User: What surface does this 86-residue minibinder cover on its target, a heterokaryon incompatibility domain-containing protein from Sordariomycetes?

Target: MRLLNIESGTLEEFADETLVSYAILSHRWEDDEVLFQDIAQPTAHLKKGWQKVENFCRVAQKEGFRYVWIDTCCIDKSSSAELSEAINSMYRWYQNADTCFAYLNDCSYEAVR

Starting binder: LIEALLEAVEERLPDVLEFLDFDEVEPVDEPSDDGVDVVMILRRGPVKLVVYEDGGDYTLRVSLREIKEAFGRQTLRRFRADRRRQ

Structure prediction before any mutation:
Amino acid sequence: MRLLNIESGTLEEFADETLVSYAILSHRWEDDEVLFQDIAQPTAHLKKGWQKVENFCRVAQKEGFRYVWIDTCCIDKSSSAELSEAINSMYRWYQNADTCFAYLNDCSYEAVR
Amino acid sequence: LIEALLEAVEERLPDVLEFLDFDEVEPVDEPSDDGVDVVMILRRGPVKLVVYEDGGDYTLRVSLREIKEAFGRQTLRRFRADRRRQ
Repeated sequence: MRLLNIESGTLEEFADETLVSYAILSHRWEDDEVLFQDIAQPTAHLKKGWQKVENFCRVAQKEGFRYVWIDTCCIDKSSSAELSEAINSMYRWYQNADTCFAYLNDCSYEAVR
Repeated sequence: LIEALLEAVEERLPDVLEFLDFDEVEPVDEPSDDGVDVVMILRRGPVKLVVYEDGGDYTLRVSLREIKEAFGRQTLRRFRADRRRQ
């Protein structure tokens, strides 16, 4: 399982996710999300999805987490083998997560409508 | 706002919300010094969901540890292995 280290902003691999405390993000995919390929790039902050990642990390850090999982960032979707493994493993990763954070930005738009 | 937040929670975590059947919704209007504010708390027994606001965006905190302790793993029942222990 690959996790994002909030403090370093880098991806780290864990063979056994039961040995690490992490939070998992639930979010709707929108245009221009921060992807796996973007994390190491200096241009990641230019993606529209960057603010969501940064806001989530800030909330997770306030709750004491060092590691988070975000499907858009933590899965290399260009690898169909990795994507298939992630889909098959996702329930286990939710079961072993300490906390789930659901990003609710779309609800404010509908409330104003 | 509260109705929109409740709808978003229902869309994200329908299986969990169906089991929780919240009996208490508490709006909170207490800004923090760090700009990450609690704006709503939903409760069912020992389980508490917290809505944070940061920079105009909202994030719902759901402690999966608390839910599993209170209701068992069957709240994640899309995984068939947990059903067999019930």

Advisor: Binder residues 58–62 pair with an exposed target strand edge, Cys100 to Leu104. Nearby binder side chains cover the target helix bearing Asn55, Arg58, Val59, Lys62 and Glu63. All structures and binding effects here are computed, with no experimental check.

User: Binder Leu60 pairs with target Ala102 and touches Leu104; Lys68 hydrogen-bonds to target Gln95's backbone. Does Leu60→Thr/Lys68→Asn undermine what the starting design does well?

Advisor: Yes, severely, in the prediction. No reliable complex emerges. Shorter, polar side chains may lose both contacts, but neither substitution can be singled out.

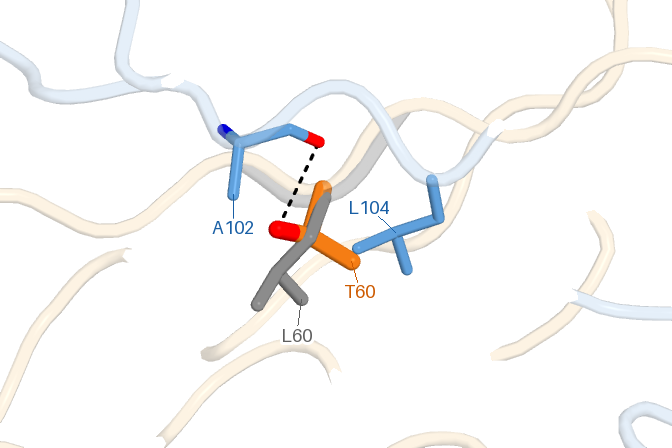
Leu60→Thr near target Ala102 and Leu104, with the old side chain gray, the new orange and target residues blue. In every panel, a dashed line is a polar contact in that particular model; only those that persist from model to model count as bonds in the text.

User: How does Lys68→Arg, at that same Gln95 contact, affect recognition?

Advisor: Predicted recognition looks essentially the same. Arginine bonds to the target backbone at Gln95 and Ala97, so either long, basic side chain seems suitable.

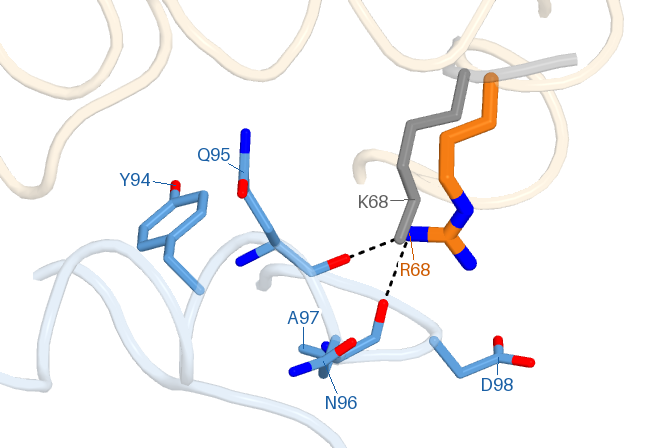
Lys68→Arg beside target Gln95 and Ala97.

User: Binder Asp57 hydrogen-bonds to target Asn55 and Tyr103; Arg61 touches Phe101 and salt-bridges Glu63. Is Asp57→Ser/Arg61→Trp better, worse or the same?

Advisor: Far worse, as modelled, with no trustworthy placement. Serine may be too short, or tryptophan too bulky and unable to pair charges.

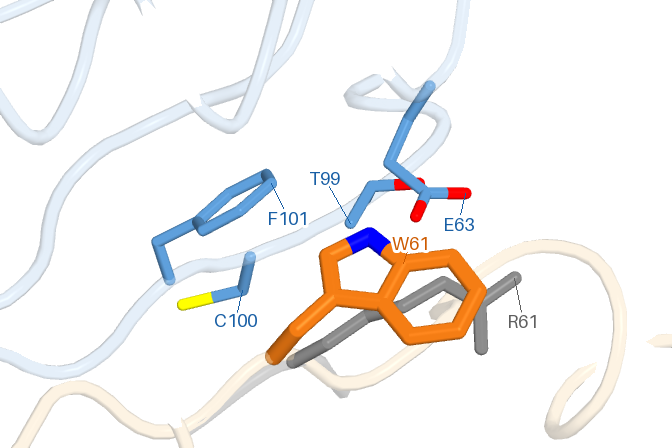
Arg61→Trp near target Glu63 and Phe101.

User: Binder Arg65 holds target Asp98 by backbone bonding and a salt bridge. Is binding diminished by Arg65→Tyr/Lys68→Asn?

Advisor: Yes, predicted binding falls sharply, leaving no dependable pose. Removing positive charges near Asp98 may hurt. Both mutants containing Asn68 fare badly, though it never appears alone.

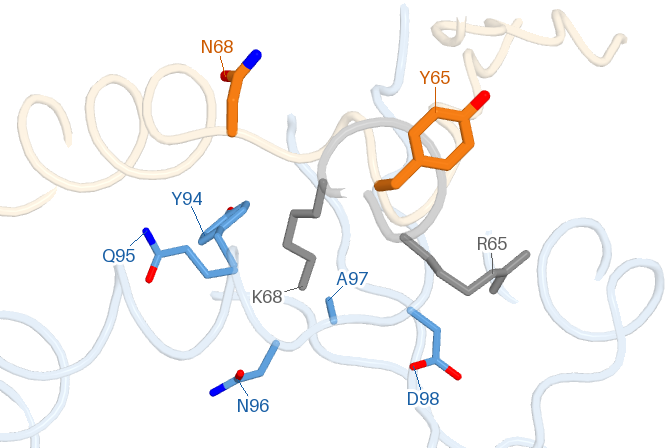
Arg65→Tyr/Lys68→Asn near target Gln95 and Asp98.

User: Binder Tyr58 pairs with target Leu104; helical Leu64 touches Ala97, Thr99 and Cys100. Will Tyr58→His/Leu64→Phe engage the target more strongly?

Advisor: No, about as strongly, by prediction. Histidine adds target Cys107 and phenylalanine loses Thr99. Both keep their backbone bonds, which may explain the tolerance.

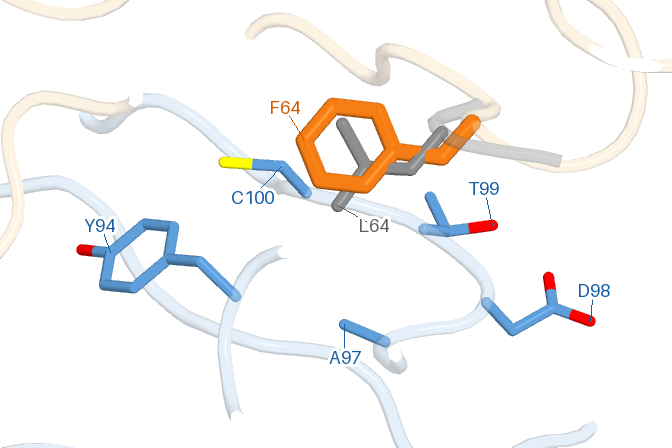
Leu64→Phe beside target Ala97, Thr99 and Cys100.

User: Binder Val62 pairs with and rests against target Cys100. Does Val62→Ile tend to improve or spoil binding?

Advisor: It seems to do neither in the model. Isoleucine, another branched residue suited to strands, keeps the same contacts.

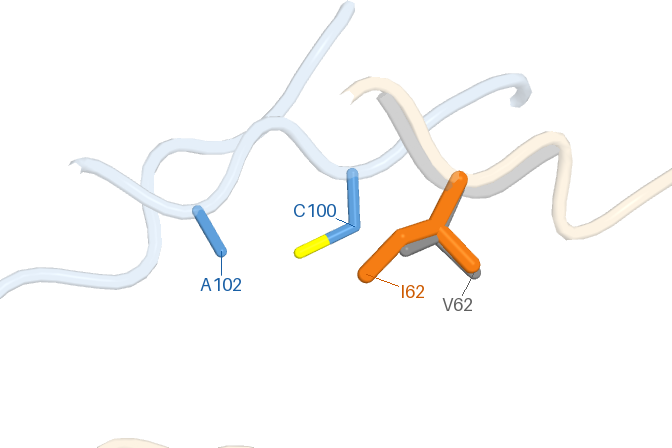
Val62→Ile near target Cys100 and Ala102.

User: Arg12, on the binder's first helix, bonds to target Tyr103's backbone and lies against the like-charged Arg28. Does Arg12→His undermine the running best?

Advisor: No, it is predicted to keep pace. Histidine hydrogen-bonds to target Ser26 and touches His27 and Ala102. Relief from repulsion may offset the lost bond.

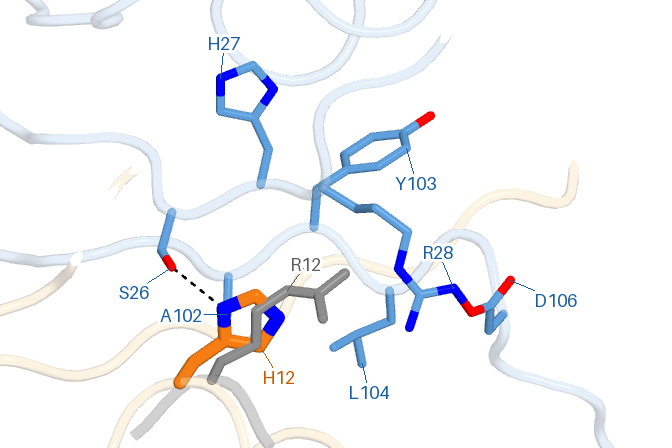
Arg12→His near target Ser26, His27 and Arg28.

User: Binder Asp54 salt-bridges target Arg58, while loop residue Arg78 has no lasting contact. How does Asp54→Trp/Arg78→Tyr affect recognition?

Advisor: Computed recognition hardly changes. Tryptophan lies against target Asn55 and Arg58, perhaps compensating for the salt bridge. Tyr78 finds no stable partner.

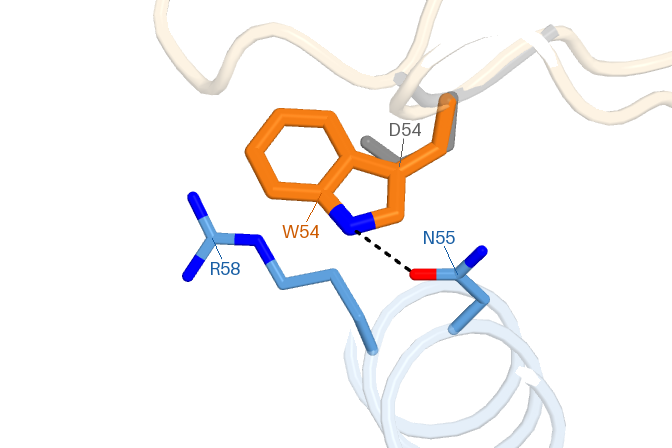
Asp54→Trp beside target Asn55 and Arg58.

User: The binder's loop residue Asp34 salt-bridges target Lys62, and strand residue Thr59 touches Phe101. How does Asp34→Tyr/Thr59→Glu compare?

Advisor: It is predicted to be far worse, with no credible complex. Losing the bridge could be responsible, as could placing a charge against an aromatic surface.

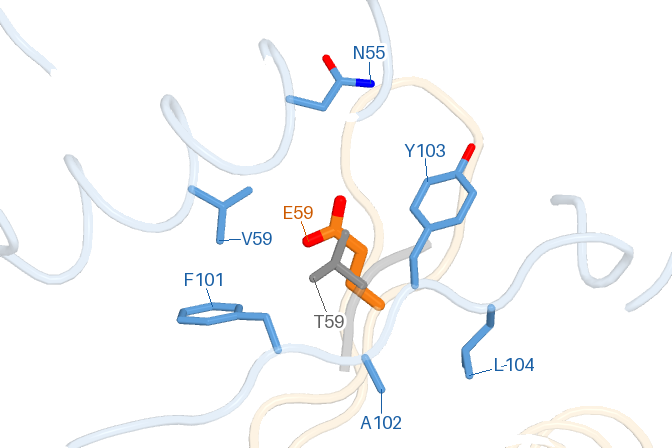
Thr59→Glu near target Phe101 and Tyr103.

User: Returning to the binder residues beside target Arg28 and Gln95, is binding diminished by Arg12→Leu/Lys68→Arg?

Advisor: No, modelled binding is about level. Leucine touches target His27, Arg28 and Ala102, and Arg68 again reaches Ala97. Position 12 appears permissive.

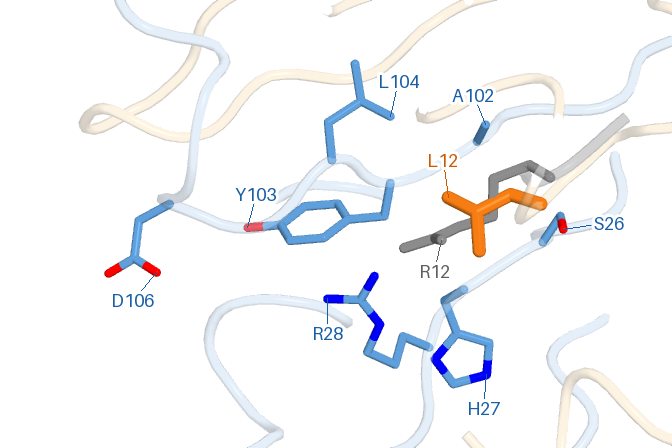
Arg12→Leu near target His27, Arg28 and Ala102.

User: Will Asp54→Asn/Tyr58→His, at the binder's contacts with target Arg58 and Leu104, strengthen engagement?

Advisor: No, expected strength is similar. Asparagine trades the salt bridge for hydrogen bonds with target Asn55, apparently an even exchange, and histidine keeps the strand pairing. The running best remains the starting design.

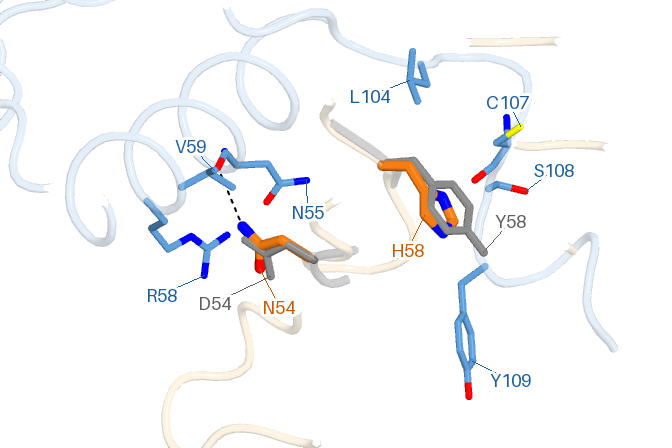
Asp54→Asn/Tyr58→His near target Asn55, Arg58 and Leu104.

User: Binder Asp54 has its bridge to target Arg58, and loop residue Arg73 only grazes Gln95. Does Asp54→Val/Arg73→Ala improve or spoil binding?

Advisor: It improves predicted binding, and this mutant becomes the running best. Valine bonds through its backbone to target Asn55 and nestles against Asn55, Arg58 and Val59. Neither tryptophan nor asparagine reaches Val59, so that nonpolar contact may help. Ala73 has no persistent contact, but its contribution cannot be separated.

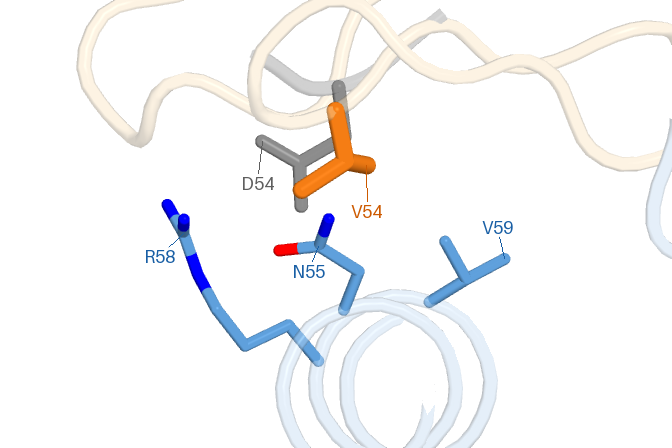
Asp54→Val beside target Asn55, Arg58 and Val59.

User: Binder Ala4 now touches target Val112, while Asp34 bonds to Arg58 and bridges Lys62. Does Ala4→Ser/Asp34→Leu undermine the running best?

Advisor: Yes, according to the prediction. Serine merely brushes target Cys107, leucine scarcely meets Arg58, and binder Val36 loses its backbone bond to Lys62. Both mutants lacking Asp34 suffer, suggesting its charge matters, though each carries another substitution.

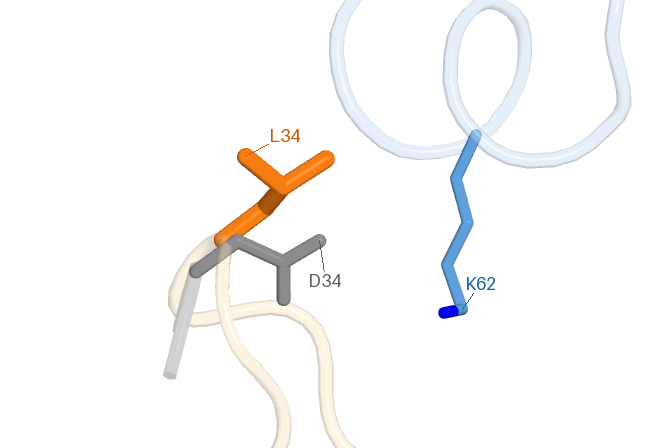
Asp34→Leu near target Lys62.

User: Asp15, on the binder's first helix, just skims target Ser26. What does Asp15→Leu do to recognition?

Advisor: Predicted recognition suffers. Leucine reaches target Tyr94 and Gln95, but binder Arg12 loses its bond to Ser26 and Leu60 leaves target Leu104. The new contact may pull the binder out of position.

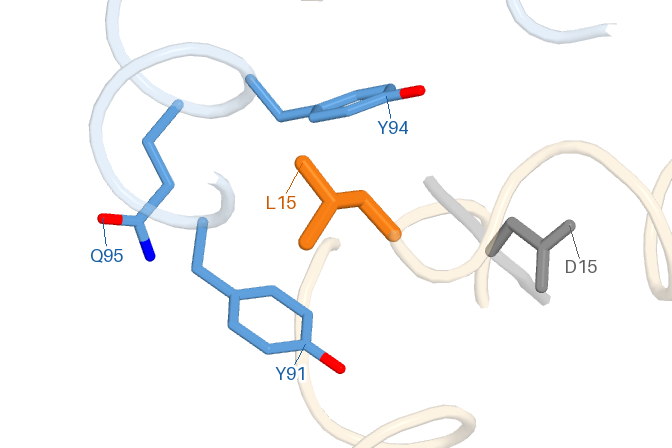
Asp15→Leu near target Tyr94 and Gln95, with the old binder laid onto the new pose.

User: Binder Val62 pairs with target Cys100, and Arg65 holds Asp98. Is Val62→His/Arg65→Tyr better, worse or the same?

Advisor: Worse, as computed. Histidine keeps the pairing and touches target Phe101, but Tyr65 disengages and binder Leu64 also loses its bond to Asp98. This end of the interface seems to loosen, though either substitution could contribute.

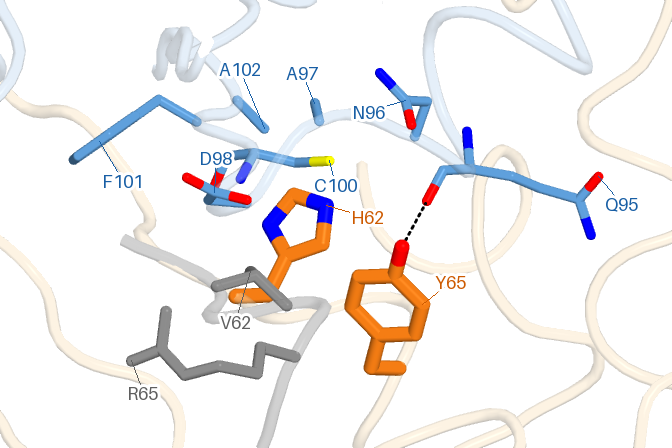
Val62→His/Arg65→Tyr near target Asp98, Cys100 and Phe101.

User: Binder Thr59 rests on target Phe101. Is binding diminished by Thr59→Ile?

Advisor: No, predicted binding is enhanced, and the substitution is kept. Isoleucine contacts target Asn55, Phe56, Phe101 and Tyr103. It retains threonine's strand-friendly branching while probably filling this largely aromatic patch better, a setting that would suit glutamate poorly.

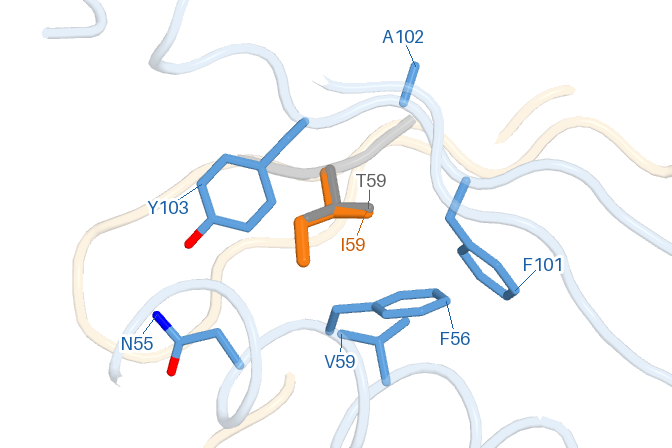
Thr59→Ile among target Asn55, Phe56, Phe101 and Tyr103.

User: Which design is best overall?

Advisor: The one carrying Asp54→Val/Thr59→Ile/Arg73→Ala, predicted to bind far better than the start.

Final binder: LIEALLEAVEERLPDVLEFLDFDEVEPVDEPSDDGVDVVMILRRGPVKLVVYEVGGDYILRVSLREIKEAFGAQTLRRFRADRRRQ

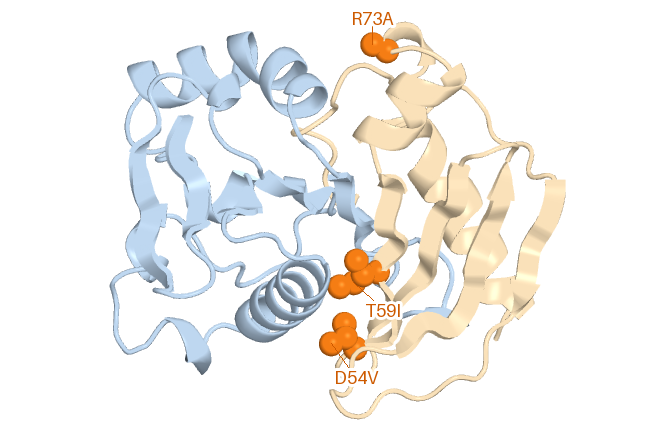
The final complex, target pale blue and binder pale orange, with side chains that differ from the start as orange spheres.

User: What does this target want from a binder?

Advisor: The predictions favor a binder strand paired with target Cys100, Ala102 and Leu104, with branched nonpolar side chains alongside. Isoleucine at binder position 59, facing the target's aromatics, has the clearest support. Valine at 54, reaching target Val59, is plausible but not isolated.

They also favor keeping binder Leu60 against target Leu104, Asp57 by Asn55 and Tyr103, and the binder's Asp34, Arg61 and Arg65 opposite target Lys62, Glu63 and Asp98, although this evidence comes from paired substitutions. Binder position 68 takes lysine or arginine, 62 takes valine or isoleucine, and 12 is flexible. Avoid leucine at 15, and be wary of a charge at 59 or a short side chain at 68.